# An antibody Fv against a Chloropicon LYR-domain protein

The starting design is an antibody Fv that rests against the helices of a Complex 1 LYR protein domain-containing protein from Chloropicon, chiefly through CDR-H3, CDR-L1 and CDR-L2. All structures and binding effects here are computed, not measured.

Target sequence: MASSTQVGHLFRQYMRAAQKFPDVNVREFLKRRGREEFRKHANETDGTKLKKIITEGEKSIAMIERTSLVYGIYAPKHPSVLMK

Starting design: VH: QVQLVQSGGEVKKPGASVKVSCKASGYTFTDYAISWVRQAPGQGLEWMGWIDPDDGETNYEQKFQGRVTMTTDTSTGTAYMELRSLTSDDTAVYYCARISGSFLIGLGNYEMDVWGQGTTVTVSS VL: DIQLTQSPDSLAVSLGERATINCKSSQSSTPDNPLELFIAWYQQKPGQPPKLLIYWALIRASGVPDRFSGSGSGTDFTLTISSLQAEDVAVYYCQQYYNGRYTFGGGTKVDIK

Predicted starting complex, target first:
């Protein structure tokens, strides 16, 4: 049965993966989406929904890590532009 | 294996409606949205809309608002697209396609990874 | 709304040579709209449905030969076929997702010279 401890661990793994993404636009998008999605599920108690959250989160982490590697090899450098 | 199989081609008169079916297999139907895309003869791809089978949410391209209805039957794993008030400009091949990503956690994939074989709809007087 | 402009409309390339297809979005990549995640490329052979080639601008879909590559950033994205094969004769489409909606480019027909 999925638990809140597993979801918390998943969120930390997700944020670490997102933070390592080399492109600033993608990095900040992934961080924002992650916070929004994990916050939506912060109080989820249904075991079936919790298991789905973990499965989908693991897929997202794998996708971010693979794309981050490919992007780091091929993507051109971009200057950082931050909103004030 | 993931498959989308569409209903057969149809010939319609102007003013009629057409309803195309798209039967999904090989995956959990309610986990992925179904997009509908059409292609007029000799033309490019034109996105029509999508439906999320989990809650029935739809998003239609503005051009088709009011003329299109997308539905699903989760008991059979089938998506439907109905286009009303047909004109000859609606003659096209109509495709269903699965949107790859889940919208549940973090980032989803937004690409259309699996396509049906297409359904030819011919509108002629 | 988003417009995707593909260029060229058609392209003739000798077997074994490089084919380059461009896709330009009317909207710039931003933290709210990172086009790098929302650009995909499709191949459509005559009489067939489209087939996904590239997603997230750069990532080959499963089973796609490594002669196909995606690149680009900002508003400008490129599909490259490094060594054109006979089976690559097709129309190629870029696609952008944005805010629940999809836009396809106009397509680029690739033929053998």
């Amino acid at each position: 049965m999925a638990s809140s401890t597993q979801v918390g661990h998943l969120f930390r793994q997700y944020m670490r993966a997102a933070q390592k993404f080399p492109d600033v636009n993608v990095r900040e998008f992934l961080k924002r989406r992650g916070r929004e999605e994990f916050r939506k599920h912060a109080n989820e108690t249904d075991g079936t929904k919790l298991k789905k959250i973990i499965t989908e989160g693991e897929k997202s982490i794998a996708m971010i890590e693979r794309t981050s590697l490919v992007y780091g090899i091929y993507a051109p450098k971009h200057p950082s532009v931050l909103m004030k | 294996q993931v498959q989308l199989v569409q209903s057969g081609g149809e010939v319609k008169k102007p003013g009629a409606s057409v309803k195309v079916s798209c039967k999904a297999s090989g995956y959990t139907f309610t986990d992925y949205a179904i997009s509908w895309v059409r292609q007029a003869p000799g033309q490019g791809l034109e996105w029509m809309g999508w439906i999320d089978p989990d809650d029935g949410e739809t998003n239609y391209e503005q051009k088709f608002q009011g003329r299109v209805t997308m539905t699903t039957d989760t008991s059979t794993g089938t998506a439907y697209m109905e286009l009303r008030s047909l004109t000859s400009d609606d003659t096209a091949v109509y495709y269903c396609a699965r949107i790859s990503g889940s919208f549940l956690i973090g980032l989803g994939n937004y690409e259309m990874d699996v396509w049906g074989q297409g359904t030819t709809v011919t509108v002629s007087s | 709304d988003i417009q995707l402009t593909q260029s060229p409309d058609s392209l003739a390339v000798s077997l074994g040579e490089r084919a380059t297809i461009n896709c330009k979005s009317s909207q710039s990549s931003t933290p709210d709209n990172p086009l790098e995640l929302f650009i995909a490329w499709y191949q459509q052979k005559p009489g067939q449905p489209p087939k996904l080639l590239i997603y997230w601008a750069l990532i080959r879909a499963s089973g796609v030969p490594d002669r196909f590559s995606g690149s680009g950033s900002g508003t400008d994205f490129t599909l490259t076929i490094s060594s054109l094969q006979a089976e690559d004769v097709a129309v190629y489409y870029c696609q952008q997702y944005y805010n629940g909606r999809y836009t396809f480019g106009g397509g680029t027909k690739v033929d053998i010279k």

Numbering runs sequentially along each chain. Binder residues are marked heavy or light; all others are the target's.

In CDR-H3, heavy Leu104 and Ile105 lie against the patch around His41 and Ile53. CDR-L1 covers Asn25, Val26 and Phe29, while CDR-L2 follows the helix from Met63 to Tyr71. Salt bridges join heavy Asp31 to Lys52 and light Asp32 to Arg32.

## Candidate 1

Problem: Heavy Asn109 grazes Met63, light Thr30 grazes Asn25, and light Leu58 packs against Tyr71. Determine whether predicted binding rises after heavy N109W with light T30S and L58I.

Solution: No, it stays about flat, and the start remains the running best. Heavy Trp109 packs against Met63 and light Ile58 adds Val70, but CDR-H3 loses backbone hydrogen bonds to His41 and Arg33, perhaps cancelling the gain.

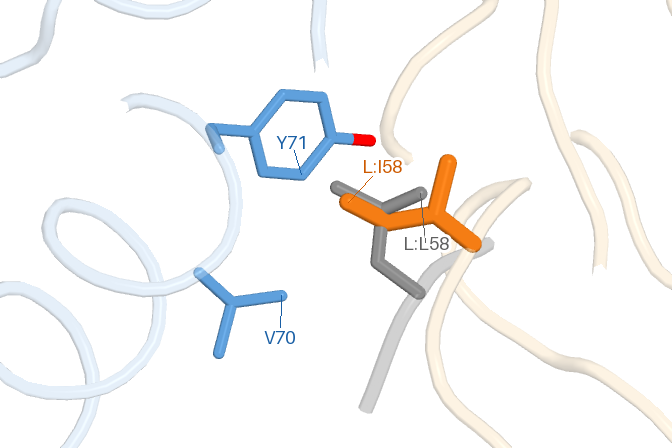
Light L58I beside Val70 and Tyr71, with the old side chain gray, the new one orange and target residues blue. Each close-up shows one of several predicted models, with close polar atoms joined by dashes; the discussion ignores those that don't recur across predictions.

## Candidate 2

Problem: Heavy Ile105 contacts Phe38, His41, Ile53, Gly57 and Ser60; light Thr30 grazes Asn25; light Asp32 pairs with Arg32. What happens to predicted binding with heavy I105T plus light T30W and D32E?

Solution: It probably deteriorates, and the candidate is dropped. No reliable pose emerges, so contacts cannot explain the loss.

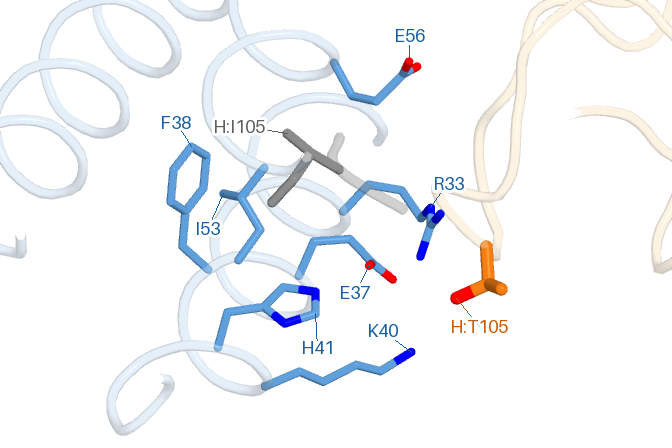
Heavy I105T laid onto the earlier pose, near Phe38, His41 and Ile53.

## Candidate 3

Problem: Heavy Met112 has no lasting contact, light Pro31 touches Asn25 and Arg32, and light Asp32 pairs with Arg32. With heavy M112V plus light P31K and D32G, would modelled binding get stronger?

Solution: No, it would weaken, so the start stays. The pose is uncertain, but glycine cannot form the salt bridge, which may contribute.

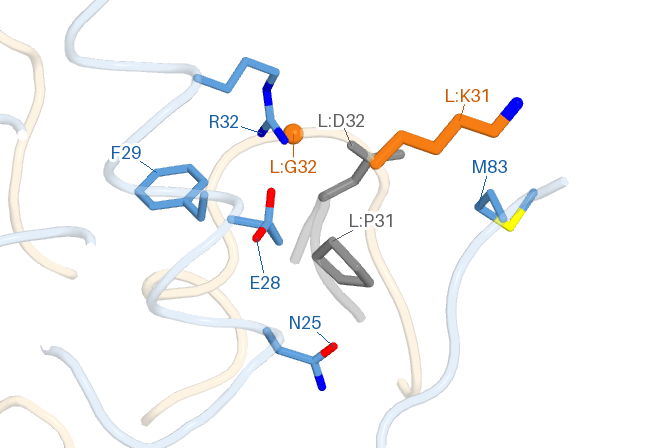
Light P31K and D32G laid onto the earlier pose, near Asn25, Phe29 and Arg32.

## Candidate 4

Problem: Light Thr30 and Pro31 sit by Asn25, while light Glu36 touches Tyr71 close to the like-charged Asp23. Do light T30N, P31K and E36L make a weaker predicted binder?

Solution: No, a stronger one, which becomes the running best. Light Lys31 makes backbone hydrogen bonds to Asn25 and Arg32, and light Leu36 keeps the Tyr71 contact. Relief of the repulsion with Asp23 plausibly helps, though no substitution is tested alone.

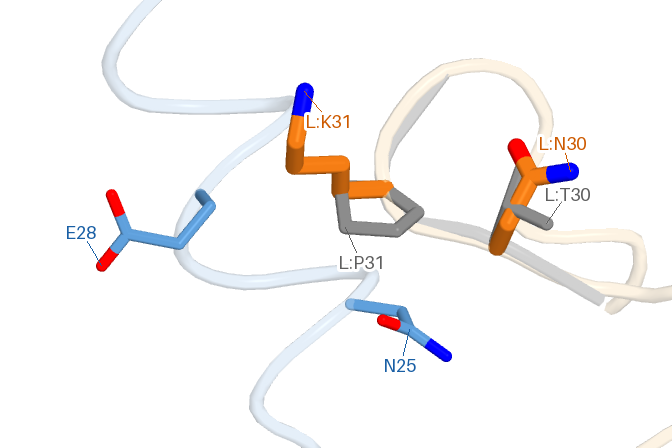
Light P31K and T30N beside Asn25 and Glu28.

## Candidate 5

Problem: Light Pro34 nestles against Asn25, Val26 and Phe29, and light Ile59 against Arg66 and Thr67. Are light P34M and I59V expected to enhance or reduce affinity?

Solution: They are expected to reduce it sharply and are discarded. The model finds no dependable pose; proline's rigid ring may be needed to shape CDR-L1.

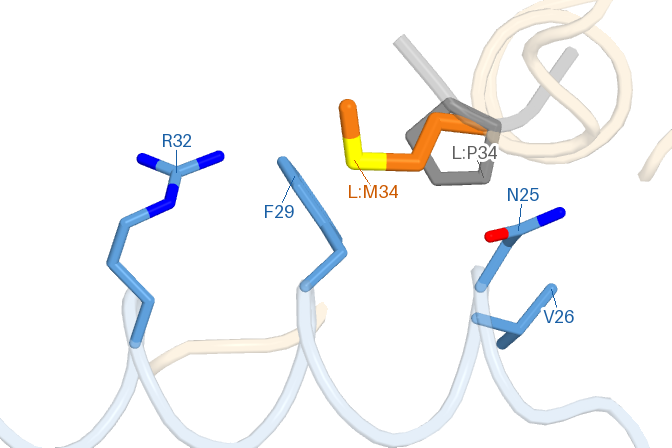
Light P34M beside Asn25, Val26, Phe29 and Arg32.

## Candidate 6

Problem: Heavy Leu107 packs against Tyr14, Leu30, Ser60 and Ile64, and light Arg60 brushes Arg66. Going by predicted binding, would I regret ordering heavy L107H with light R60F?

Solution: Probably; predicted binding gets worse, and the running best stands. Neither new residue holds a contact. Polar histidine may suit this largely hydrophobic patch less well than leucine.

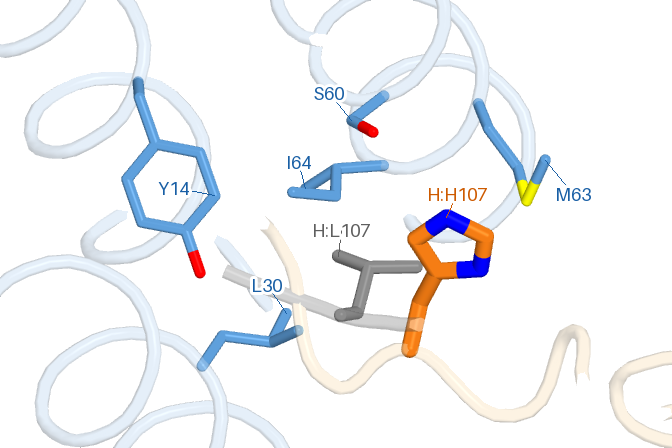
Heavy L107H near Tyr14, Leu30, Ser60 and Ile64.

## Candidate 7

Problem: Heavy Phe103 grazes Glu37, light Asp32 pairs with Arg32, and light Ile59 touches Arg66 and Thr67. Determine whether predicted binding rises after heavy F103D with light D32F and I59D.

Solution: No, it falls steeply, and nothing is kept. The pose is unreliable, but losing a salt bridge and putting acid near Glu37 could both hurt.

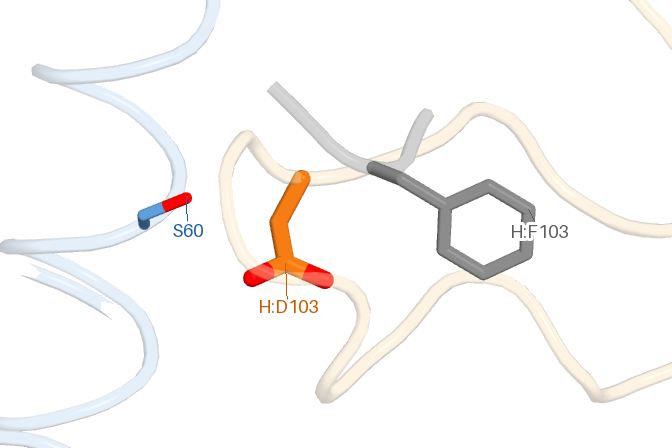
Heavy F103D laid onto the earlier pose, near Ser60.

## Candidate 8

Problem: Heavy Glu57 has no lasting contact, heavy Leu104 touches Lys52, and light Ser29 grazes Asn25. What happens to predicted binding with heavy E57K and L104F plus light S29N?

Solution: It probably improves, giving a new running best. Heavy Phe104 packs against Lys52, Ile53 and Glu56, and its backbone hydrogen-bonds to His41. The other two substitutions add no contacts, so the larger ring is the likeliest contributor.

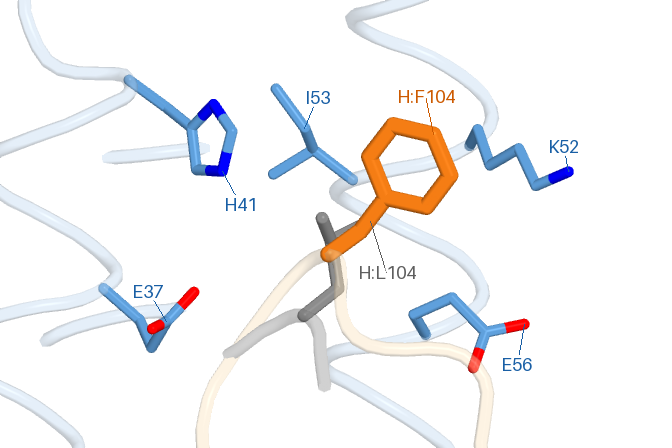
Heavy L104F among His41, Lys52, Ile53 and Glu56.

## Candidate 9

Problem: Heavy Phe104 occupies the Ile53 patch, heavy Leu107 touches Leu30, and light Phe38 packs against Phe29. With heavy F104L and L107F plus light F38Y, would modelled binding get stronger?

Solution: No, it would weaken, so the running best stays. Heavy Phe107 reaches Tyr14, Glu37, Phe38 and Ser60, but heavy Leu104 loses its hold and light Tyr38 only brushes Phe29. Those losses apparently outweigh the new packing.

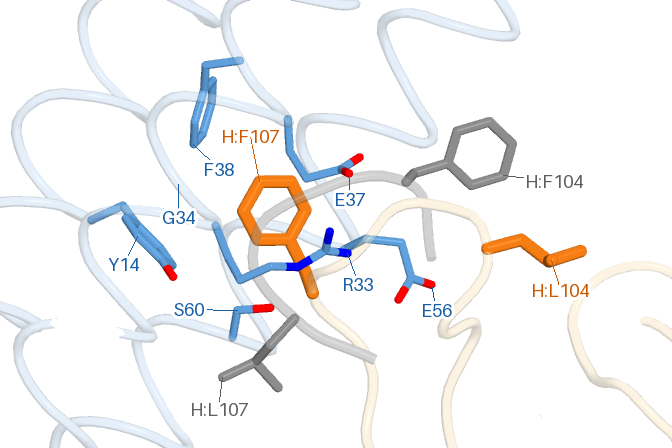
Heavy L107F and F104L near Tyr14, Glu37, Phe38 and Ser60.

## Candidate 10

Problem: Heavy Ser102 grazes Glu56, light Asn29 grazes Asn25, and light Tyr55 touches Met63 and hydrogen-bonds to Arg66. Do heavy S102G and light N29W and Y55F make a weaker predicted binder?

Solution: Yes, weaker, and they are set aside. Light Trp29 packs against Asn25, but light Phe55 lacks the hydroxyl that reaches Arg66. That loss, along with looser CDR-H3 contacts, may explain the decline.

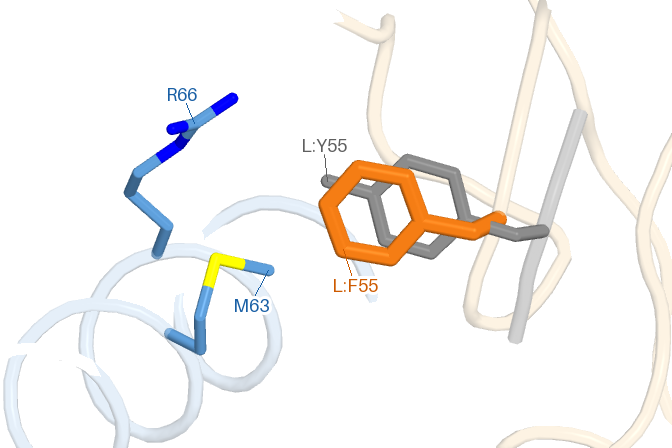
Light Y55F beside Met63 and Arg66.

## Candidate 11

Problem: Heavy Asn109 brushes Met63, and light Leu37 packs against Val26 and Phe29. Are heavy N109D and light L37F expected to enhance or reduce affinity?

Solution: They are expected to reduce it greatly and are dropped. Light Phe37 adds Leu30, but heavy Asp109 holds no contact and heavy Phe104 loses His41's hydrogen bond. A charge beside nonpolar Met63 may be costly.

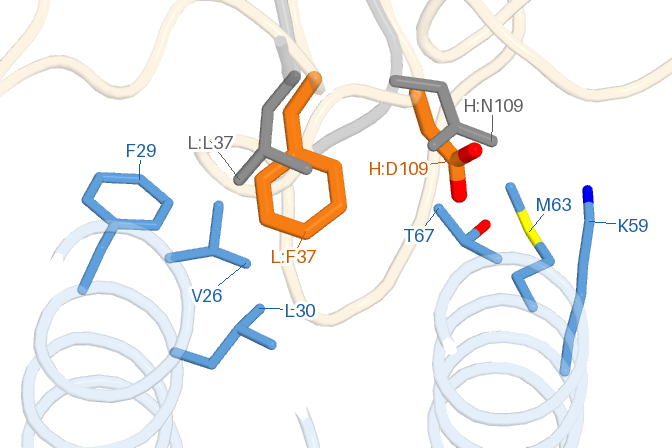
Light L37F and heavy N109D near Val26, Phe29, Leu30 and Met63.

## Candidate 12

Problem: Heavy Ile105 sits among Phe38, His41 and Ile53, light Asn29 grazes Asn25, and light Asp32 pairs with Arg32. Going by predicted binding, would I regret ordering heavy I105R with light N29Q and D32I?

Solution: Probably; predicted binding gets much worse, and the running best holds. The pose shifts, heavy Arg105 finds no stable partner, and light Ile32 only skims Phe29 and Arg32. The missing salt bridge is a plausible cause.

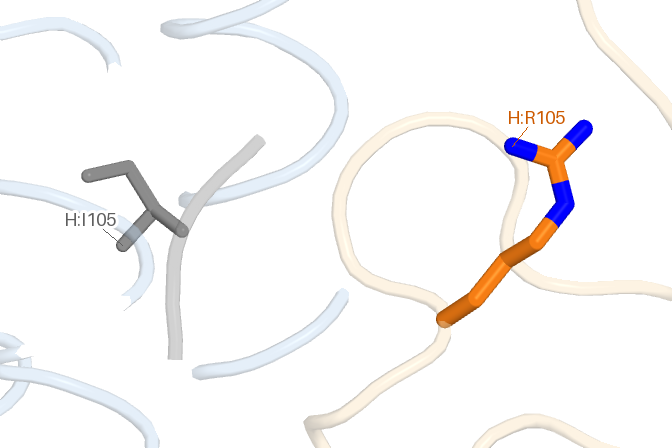
Heavy I105R with the old binder laid onto the new pose, and no target residue close enough to draw.

## Candidate 13

Problem: Heavy Asn109 brushes Met63, and light Pro34 rests on Asn25, Val26 and Phe29. Determine whether predicted binding rises after heavy N109D with light P34M.

Solution: No, it falls sharply, with no trustworthy pose, and the pair is discarded. Each substitution has already appeared in a large loss, so both are suspect.

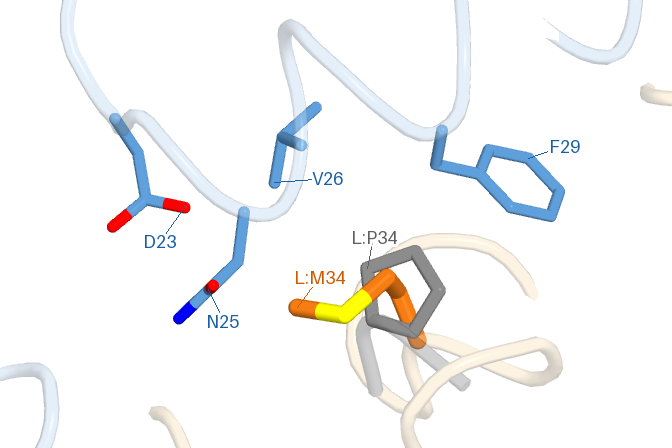
Light P34M near Asp23, Asn25, Val26 and Phe29.

## Candidate 14

Problem: Heavy Gly106 and Gly108 both skim Arg33, and light Leu36 packs against Tyr71. What happens to predicted binding with heavy G106Y and G108Y plus light L36R?

Solution: It probably deteriorates, so none is kept. Both tyrosines pack against Arg33, heavy Tyr108 hydrogen-bonds to Tyr14, and light Arg36 pairs with Asp23. Yet heavy Ile105 loses Phe38, Gly57 and Ser60, suggesting that the added bulk displaces the loop.

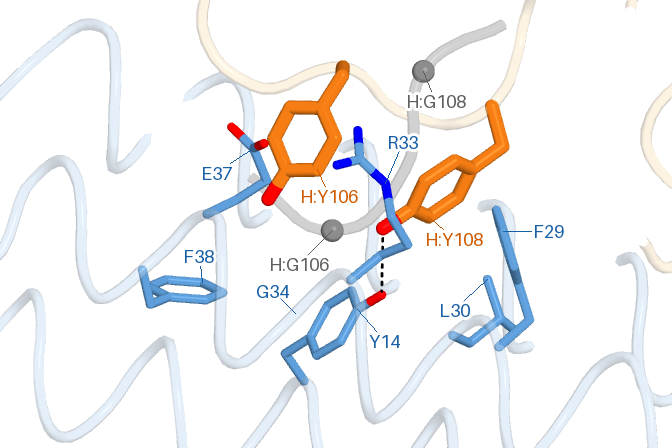
Heavy G106Y and G108Y near Tyr14, Leu30, Arg33 and Glu37, with the old binder laid onto the new pose.

## Candidate 15

Problem: Light Trp56 covers Met63, Ile64 and Thr67, and light Leu58 touches Tyr71. With light W56L and L58Y, would modelled binding get stronger?

Solution: No, it would stay about the same, as does the running best. Light Leu56 keeps only Met63, while light Tyr58 spreads over Val70, Tyr71, Tyr74 and Ala75. The loss and gain may offset each other.

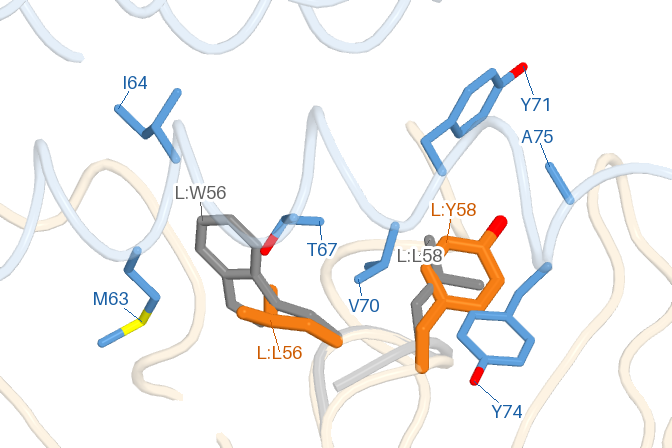
Light L58Y and W56L along Met63, Thr67, Tyr71 and Tyr74.

## Candidate 16

Problem: Heavy Phe104 and Ile105 share the patch around His41 and Ile53, and light Asp32 pairs with Arg32. Do heavy F104L and I105F with light D32G make a weaker predicted binder?

Solution: Yes, far weaker, and they are dropped. Without a credible pose the cause is unclear, though light Asp32 is again missing.

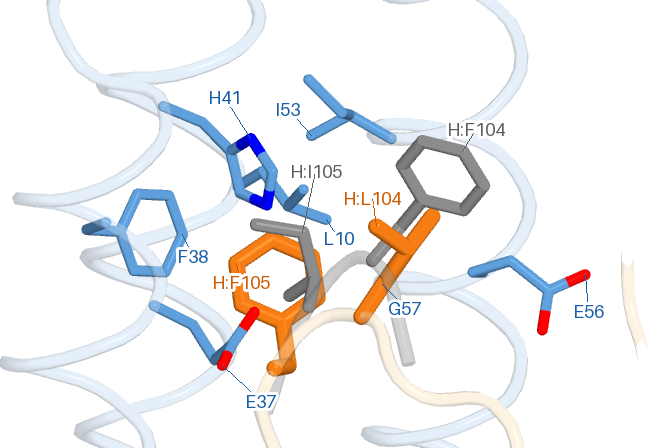
Heavy I105F and F104L near Phe38, His41 and Ile53.

## Candidate 17

Problem: Heavy Ser102 grazes Glu56, and heavy Ile105 contacts Phe38, His41, Ile53, Gly57 and Ser60. Are heavy S102G and I105R expected to enhance or reduce affinity?

Solution: They are expected to enhance it, giving a new running best. Heavy Arg105 holds no contact, but heavy Phe104 trades Lys52 for Phe38, the heavy Phe103 backbone hydrogen-bonds to Glu56, and heavy Leu107 trades Leu30 for Tyr14. Glycine may let the loop resettle. Each substitution appeared in an earlier loss, so the benefit seems to depend on context.

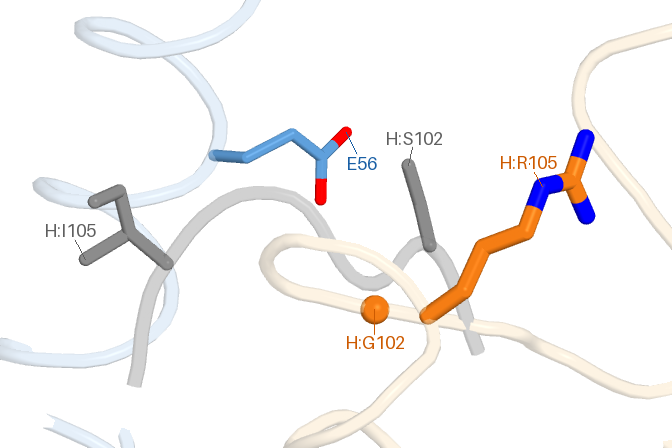
Heavy I105R and S102G near Glu56, with the old binder laid onto the new pose.

## The final design and what the target favors

Candidate 17 is the overall best, combining heavy E57K, S102G, L104F and I105R with light S29N, T30N, P31K and E36L. Its predicted binding is far better than the start's, though the modelled interface is only moderately confident.

Final design: VH: QVQLVQSGGEVKKPGASVKVSCKASGYTFTDYAISWVRQAPGQGLEWMGWIDPDDGKTNYEQKFQGRVTMTTDTSTGTAYMELRSLTSDDTAVYYCARISGGFFRGLGNYEMDVWGQGTTVTVSS VL: DIQLTQSPDSLAVSLGERATINCKSSQSNNKDNPLLLFIAWYQQKPGQPPKLLIYWALIRASGVPDRFSGSGSGTDFTLTISSLQAEDVAVYYCQQYYNGRYTFGGGTKVDIK

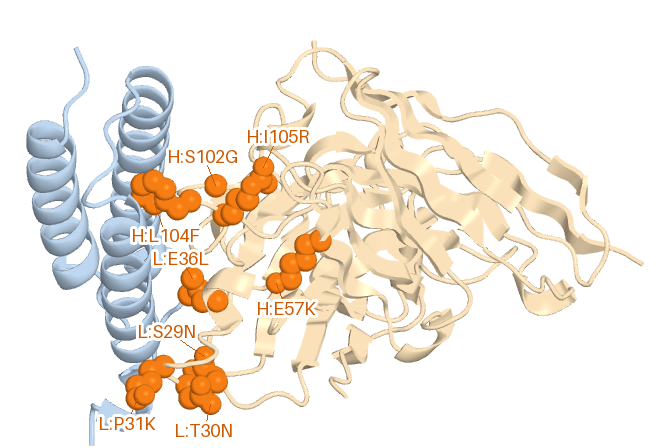
The final complex, with the target pale blue, the binder pale orange and side chains that differ from the start as orange spheres.

In CDR-H3, the predictions favor an aromatic ring at heavy 104 against Phe38, His41 and Ile53, leucine at heavy 107, and glycines at heavy 106 and 108. Heavy 105 can give up its packing when the loop rearranges.

In CDR-L1, they favor light Asp32 opposite Arg32: every candidate that replaces it, even with glutamate, fares worse. Light Pro34, Leu37 and Phe38 supply nonpolar cover for Val26 and Phe29, and uncharged leucine suits light 36 near Asp23. Light Tyr55, Trp56, Leu58 and Ile59 line the stretch from Met63 to Tyr74, where some exchange of hydrophobic bulk is tolerated. The salt bridge from heavy Asp31 to Lys52 is present in both the starting and final designs.

The predictions disfavor aspartate at heavy 109, methionine at light 34, and bulk that crowds CDR-H3. Because substitutions always come in groups, these preferences for single positions remain inferences.